The starting design was a 79-residue minibinder against an AMP-dependent synthetase/ligase domain-containing protein from Actinomycetota. All structures and binding outcomes described here are computational predictions, and none was measured in an experiment.

Target sequence: MNDERRSMNVASIIEGHPPAATALISRGVITTYGELTAQVAALRGALNGLGIARGDRVALLCGNTLEFVVTYFACLGRGIVCVPLNPTAPAPELERELRVVSARAVVIAPSAVAGWTVSIARTCHHLLT

Starting design: GIRRIVVFTFRRRRDGRYAYILMVIFFDDGDVVIILQDIETGRVNIIRRRNLSLDDVERRIANFSDDYEIQTIRFDFDD

Here is the predicted structure of the unmutated complex.
């Protein structure tokens, strides 16, 4: 794992690919790198608009793989600590985990169809009950 | 495109705090991107490899299981 190759830019992980190329297929829906890049940028803007800043912690409760990818990269690009939690864990465990993380926000991003849709809960105690 | 993402969370046994998040992205062409985030400092290291297997990653992180509780979250994508 410790290859002596140097770190690469966070943005280049997805922006270094042809925009029209398939980035991922989730539940039969194709998302290109161009579409993925646009969705990441939109979520990054939404997080910024909510005042979530570098060093803040965000918990990610998401079973959908596209929303996970978009959220994780949006956070990485802004220096936000994104901590994925198991959405199927019992509610008391999730509440405890949210306190341990000291999350500024909880991202529960629904599956996007054509456009990006994000639901962001602001409470550290927003739990599945 | 992306074939698989595996996320490992490292929770320090001594105090129960999250210390690291390791995200491994497997591309269908054999590229592997490894993102290590130090939660306490916010430092992010990103490394690219070719043809690294999930087994190789798991063997390497197993060396840390004495000090960390390691949880794994897997995402598989359609082809």
């Amino acid at each position: 794992m410790n290859d002596e190759r140097r770190s690469m830019n966070v943005a280049s992980i997805i922006e270094g690919h042809p925009p029209a190329a398939t980035a991922l297929i989730s539940r039969g829906v194709i998302t290109t790198y161009g579409e993925l890049t646009a969705q990441v940028a939109a979520l990054r803007g939404a997080l910024n608009g909510l005042g979530i800043a570098r060093g803040d912690r965000v918990a990610l409760l998401c079973g959908n793989t596209l929303e996970f990818v978009v959220t994780y990269f949006a956070c990485l690009g802004r220096g936000i600590v994104c901590v994925p939690l198991n959405p199927t864990a019992p509610a008391p465990e999730l509440e405890r985990e949210l306190r341990v993380v000291s999350a500024r926000a909880v991202v529960i991003a629904p599956s996007a169809v054509a456009g990006w849709t994000v639901s962001i809960a602001r409470t550290c105690h927003h739990l599945l009950t | 495109g992306i074939r698989r993402i595996v996320v490992f969370t490292f929770r320090r046994r001594r105090d129960g705090r999250y210390a690291y998040i390791l995200m491994v992205i497997f591309f269908d062409d054999g590229d592997v991107v490894i993102i290590l985030q130090d939660i306490e400092t916010g430092r992010v290291n990103i490394i690219r490899r070719r043809n690294l297997s999930l087994d190789d990653v798991e063997r390497r992180i197993a060396n840390f299981s004495d000090d960390y509780e390691i949880q794994t979250i897997r995402f598989d994508f359609d082809d």

The binder laid five strands against a largely nonpolar surface. Its Val7, Met23, Ile25 and Phe75 covered the target's aromatic residues Phe68, Tyr72 and Phe73. At one edge, binder Ile2 and Asp78 made backbone hydrogen bonds with target Ala23 and Ile25. Elsewhere, binder Arg11 and Tyr18 engaged target Glu97. Each new design was compared with its parent, the best design up to that point.

## Design 1: I5R

I5R was strongly disfavored by the calculation. Ile5, in the first strand, had only grazed the target's Phe68 and Val69. Arginine reached target Val69 and hydrogen-bonded to Thr65, but binder Asp78 lost its backbone bond to target Ile25. One new hydrogen bond probably could not pay for placing a charge in nonpolar surroundings.

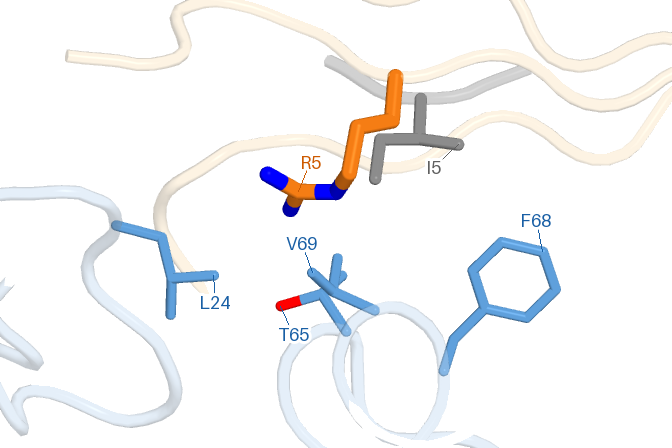
I5R beside target Thr65, Phe68 and Val69, with the old side chain gray, the new one orange and target residues blue. Only one of the repeated predictions is pictured each time, with dashes for its possible hydrogen bonds; the text counts only contacts that most of the models share.

## Design 2: Y18M, M23Y

With Y18M and M23Y, the design was expected to be a weaker binder. The loop residue Tyr18 had hydrogen-bonded to target Glu97 and rested on Val100 and Val101; methionine, lacking the hydroxyl and ring, only brushed the valines. Tyr23 kept methionine's contacts and added a hydrogen bond to the backbone of target Cys82. The loss at position 18 was the likelier cause, though neither mutation was tested alone.

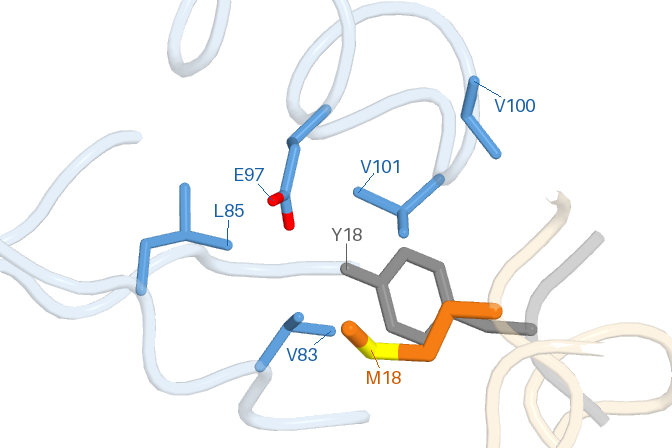
Y18M near target Glu97, Val100 and Val101.

## Design 3: L22E, R49S

The pair L22E and R49S left predicted binding about unchanged. Position 22 made no lasting target contact with either side chain, and serine gave up only the faint contacts of Arg49 with the target's N-terminus. The starting design remained the parent.

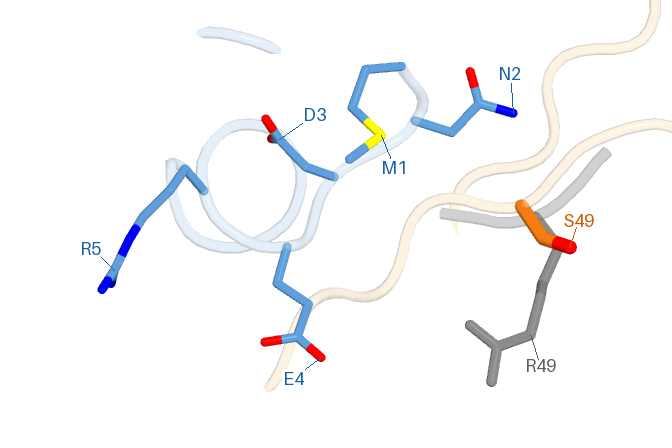
R49S near target Met1 through Arg5.

## Design 4: I35K, E40M, I46M, F75Y

The calculation disfavored the combination of I35K, E40M, I46M and F75Y. In the third strand, Lys35 gained a hydrogen bond to target Tyr72 but lost isoleucine's packing against Ile13. Met46 and Tyr75 kept their predecessors' partners, and Met40 lost a marginal contact with target Arg57. Burying lysine may have been costly, but the four effects could not be separated.

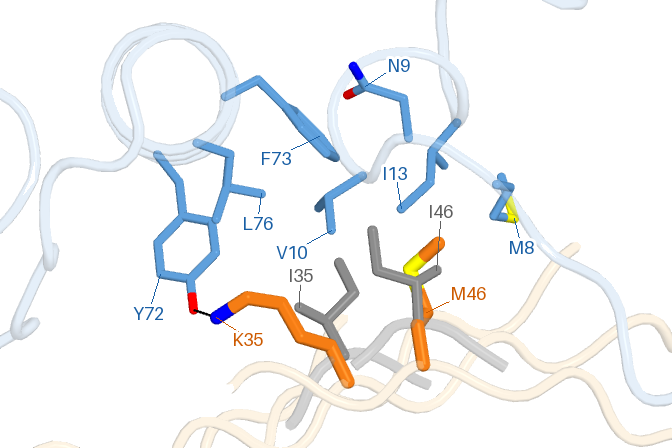
I46M and I35K among target Met8, Val10, Ile13, Tyr72 and Leu76.

## Design 5: I21L, Q37M, I39T, I73L

Together, I21L, Q37M, I39T and I73L were neither favored nor disfavored by the calculation. All four positions kept their packing on the target strand running from Val81 to Pro84, and binder residue 39 added a backbone-mediated hydrogen bond to target Arg57. This surface seemed tolerant of uncharged side chains of similar size. The parent was retained.

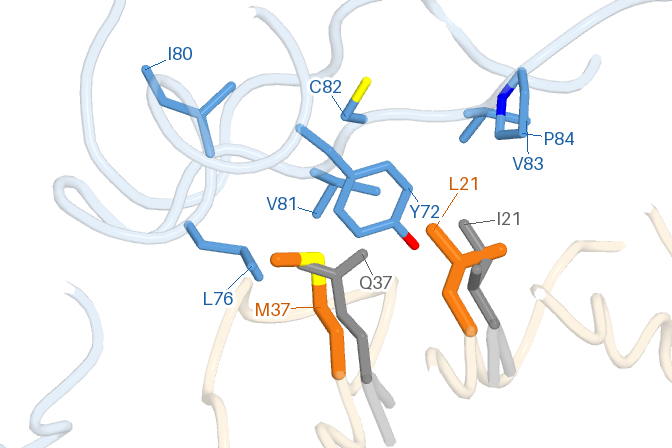
Q37M and I21L along target Val81 through Pro84.

## Design 6: M23Y, R60A, F75K, F77I

A much weaker binder was predicted from M23Y, R60A, F75K and F77I. Phe75, in the fifth strand, had covered target Thr65 and Phe68, whereas lysine found no stable partner. Tyr23 shifted from target Phe68 toward Leu76, Ala60 lost target Met1, and Ile77 kept phenylalanine's contacts. Binder Asp78 also lost part of its hold. Trading a nonpolar ring for a charge at position 75 plausibly contributed.

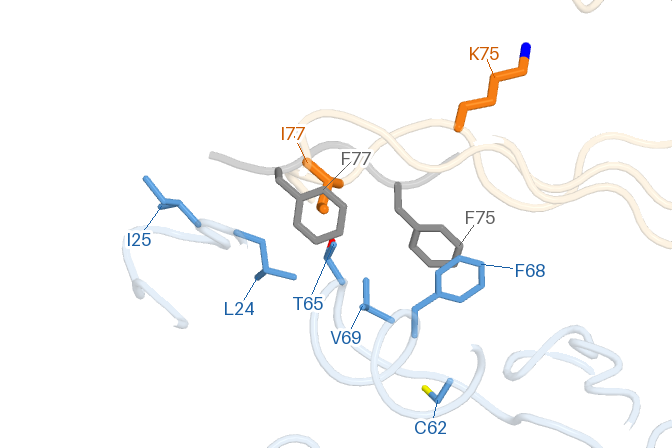
F77I and F75K near target Leu24, Thr65 and Phe68.

## Design 7: I39V, I73H

The calculation favored I39V with I73H, and this design became the parent. The smaller Val39 still lay against target Val81, and His73 replaced isoleucine against target Pro84. A flat imidazole can stack on proline, but the unchanged partners did not explain the gain or reveal which mutation produced it.

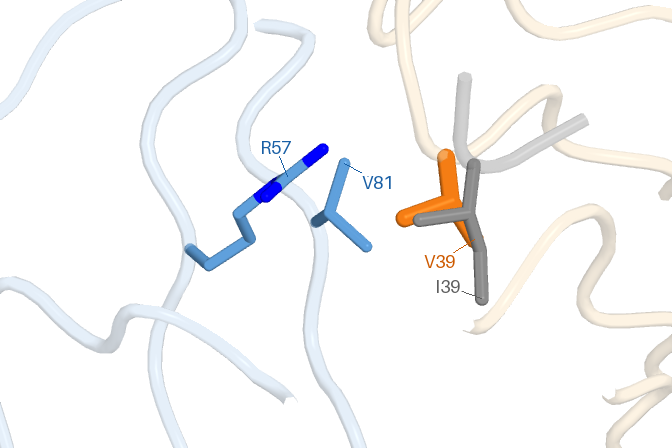
I39V beside target Arg57 and Val81.

## Design 8: G1N

G1N made no appreciable difference to predicted binding and was not kept. Asparagine settled against target Thr22 and Ala23, which the terminal glycine had scarcely reached. Extra contact at a chain end need not bring a benefit.

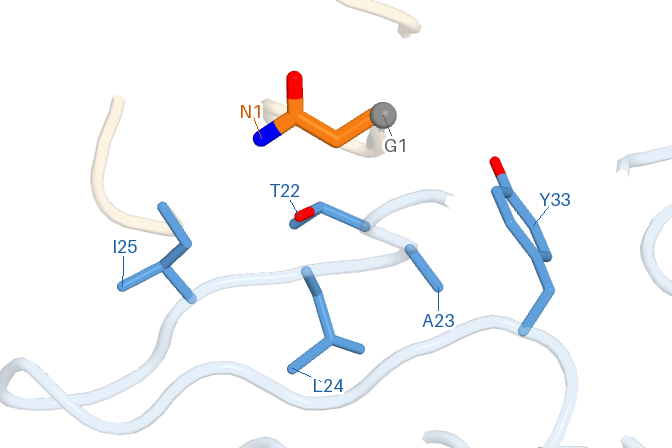
G1N near target Thr22, Ala23 and Tyr33.

## Design 9: I46F

The calculation was indifferent to I46F, so the parent stood. In the fourth strand, phenylalanine retained isoleucine's contacts with target Val10 and Ile13 but lost Met8 and Asn9. The site apparently accommodated a ring without rewarding it.

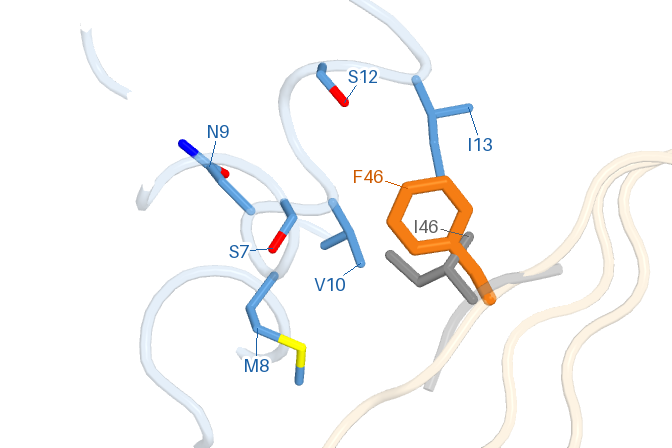
I46F beside target Met8, Asn9, Val10 and Ile13.

## Design 10: F75L

F75L was expected to give a stronger binder and was carried forward. Leucine packed against target Thr65 and Phe68, just as phenylalanine had. This single mutation showed that an aromatic ring was unnecessary here; the smaller nonpolar side chain may have fitted more easily.

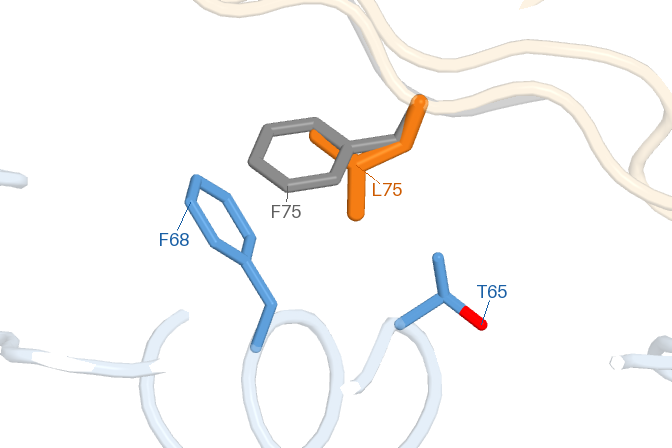
F75L against target Thr65 and Phe68.

## Design 11: I34Q

Predicted binding held level with I34Q, which was set aside. Although it lay between two interface residues, position 34 did not engage the target before or after. This fitted the alternation of side chains between the two faces of a strand.

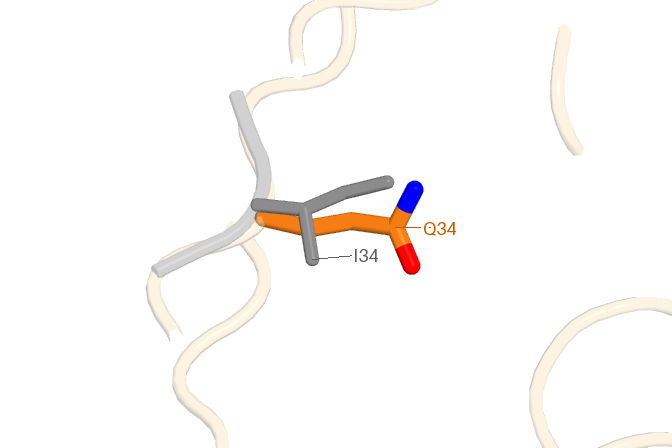
I34Q, with no target residue close enough to be drawn.

## Design 12: Y18I, Q37Y, L75I, F77D

The set Y18I, Q37Y, L75I and F77D was heavily disfavored by the calculation. Phe77 had covered target Leu24, Ile25, Thr65 and Val69; aspartate touched only Ser26, and neighboring binder Asp78 lost its backbone bond to target Ile25. Ile18 kept only target Val101, giving up the hydrogen bond to Glu97. Tyr37 lost glutamine's bond to the backbone of target Ile80, while Ile75 kept leucine's partners and added target Asn64.

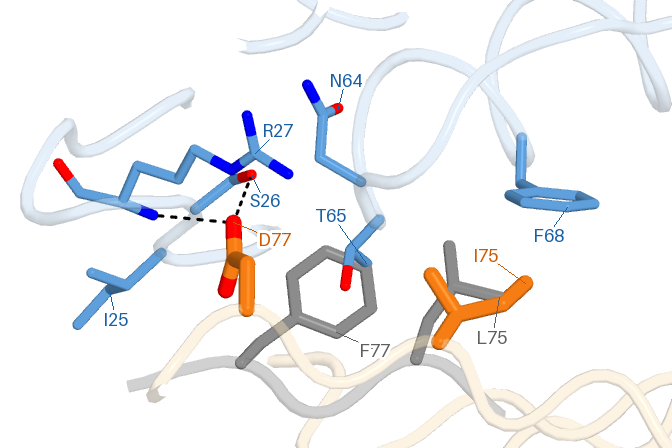
F77D and L75I near target Ile25, Ser26, Thr65 and Phe68, with the old binder laid onto the new pose.

## Design 13: Y18I, F77D

Y18I and F77D by themselves were also expected to give a far weaker binder. Ile18 only skimmed target Val83 and Val101, Asp77 had no persistent partner, and the backbone bond from binder Asp78 disappeared again. These two mutations thus sufficed for a large loss, probably because neither could replace an aromatic ring's nonpolar coverage. Their individual shares remained unknown.

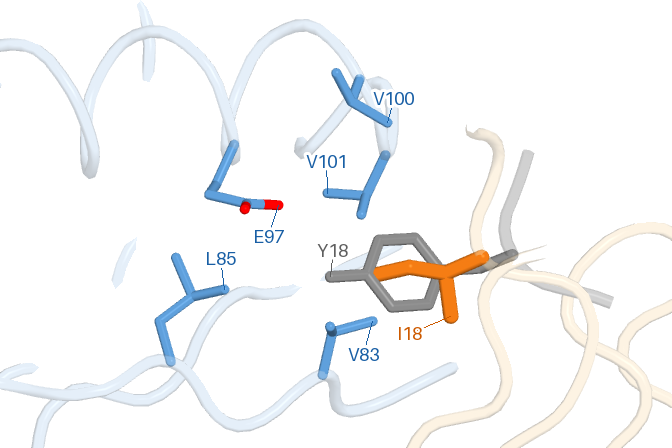
Y18I near target Val83, Glu97, Val100 and Val101.

## Design 14: V44P

V44P was neutral in the calculation and was not adopted. Valine had made glancing contact with target Val10 and Leu76, and proline packed against Leu76. Proline often disrupts strands, but this position appeared to tolerate it.

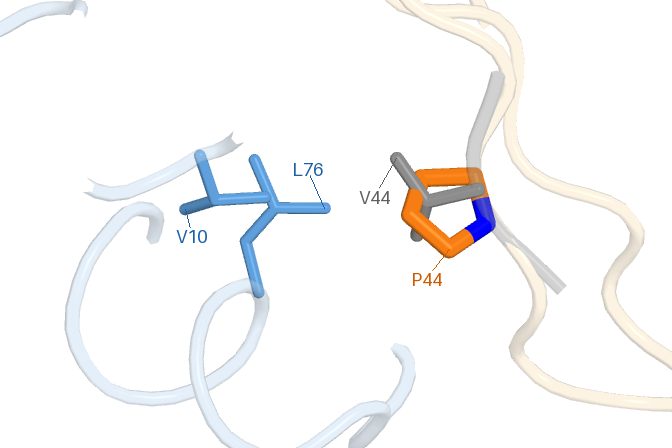
V44P beside target Val10 and Leu76.

## Design 15: T9I, M23F

With T9I and M23F, the design was predicted to bind about as well as the parent, which was retained. Ile9 stayed on target Pro84, and Phe23 added Leu76 to methionine's contact with Tyr72. Meanwhile, binder Arg11 and Tyr18 lost their bonds to target Glu97. Added packing may have offset those losses, or the bonds may have mattered little.

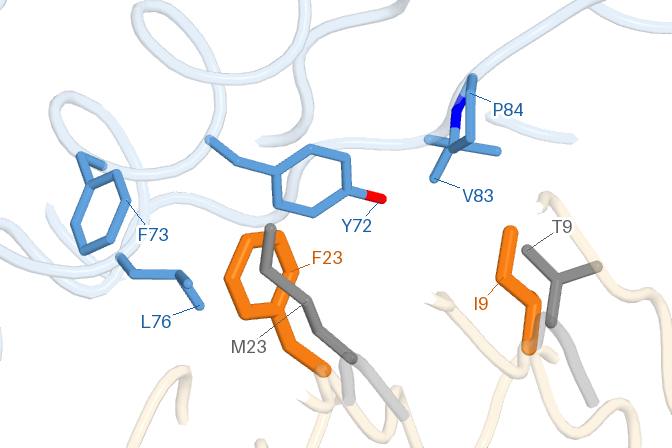
M23F and T9I near target Tyr72, Leu76 and Pro84.

## Design 16: V39R

The calculation strongly disfavored V39R. Like valine, arginine packed against target Arg57 and Val81, but it brought its positive charge close to that of Arg57. Repulsion was the likely explanation, since the uncharged side chains tried in this loop position had been tolerated.

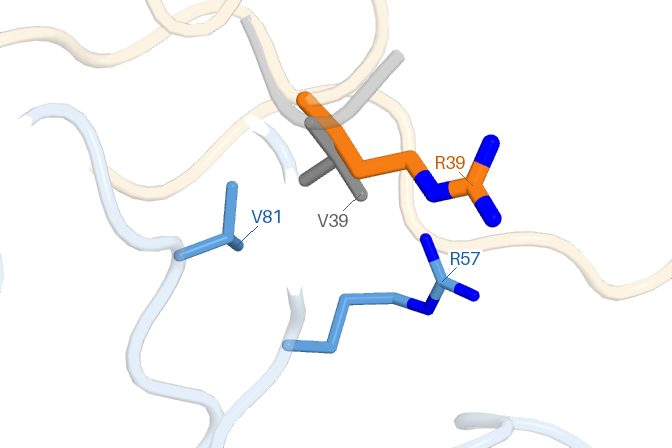
V39R beside target Arg57 and Val81.

## Design 17: G1M, I25M, I34Q, I46T

The combination of G1M, I25M, I34Q and I46T was favored by the calculation and became the parent. Binder Met1 reached target Thr22, Ala23 and Ile25, and Met25 added target Ile13 to isoleucine's contact with Phe73. Thr46 gave up target Val10 but formed a backbone hydrogen bond with Met8, suggesting closer strand pairing. Gln34 made no contact and had been neutral alone, so the gain probably came from among the other three.

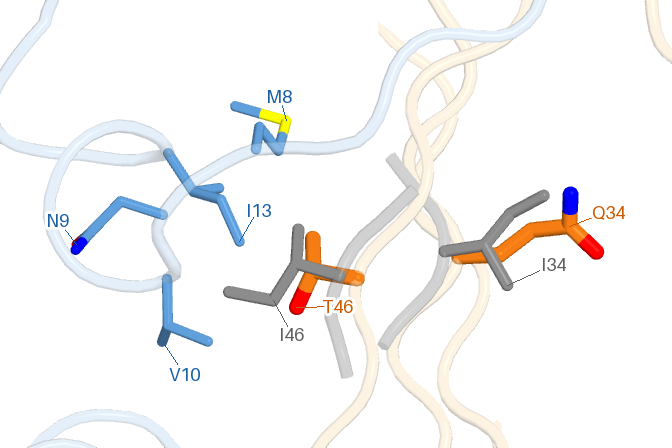
I46T and I34Q, with target Met8, Asn9, Val10 and Ile13.

## Design 18: V39L, I47V

V39L and I47V produced no clear change in predicted binding and were not kept. Leu39 still lay on target Val81 and Val47 on target Arg5, while binder Gln37 moved from target Val81 to Tyr72 and Leu76. These conservative exchanges seemed to rearrange contacts without improving them.

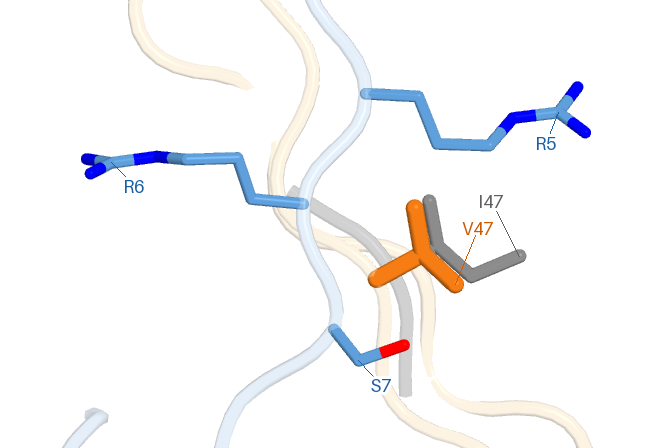
I47V near target Arg5, Arg6 and Ser7.

## The resulting binder

Design 17 was the best overall, carrying G1M, I25M, I34Q, I39V, I46T, I73H and F75L. Its interface was confidently modelled, and it was expected to be a much stronger binder than the starting design.

Final design: MIRRIVVFTFRRRRDGRYAYILMVMFFDDGDVVQILQDVETGRVNTIRRRNLSLDDVERRIANFSDDYEIQTHRLDFDD

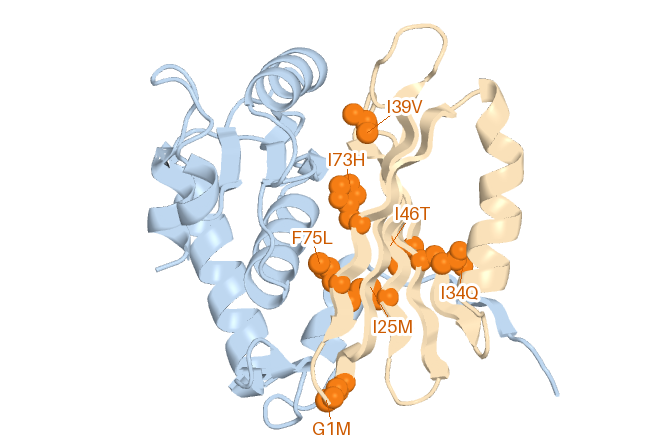
The final complex, with the target pale blue, the binder pale orange and side chains that differ from the start as orange spheres.

The predictions favored a nonpolar binder face over the target's Ile13, Phe68, Tyr72, Phe73 and Leu76, supplied by Val7, Met23, Met25 and Ile35. Leucine was preferred to phenylalanine at binder position 75. The best design also kept Phe77 over target Leu24, Thr65 and Val69, and Tyr18 over target Val100 and Val101, and it placed His73 against target Pro84. Backbone hydrogen bonds secured the edges, joining binder Ile2 and Asp78 to target Ala23 and Ile25, and binder Thr46 and Arg48 to target Met8 and Arg6.

Binder position 39 suited an uncharged side chain such as valine, and the calculations argued against a positive charge there, beside target Arg57. They also disfavored arginine at binder position 5 and, within combinations, charges at positions 35, 75 and 77 or the removal of Tyr18. A new hydrogen bond did not rescue designs that put charge on the nonpolar face.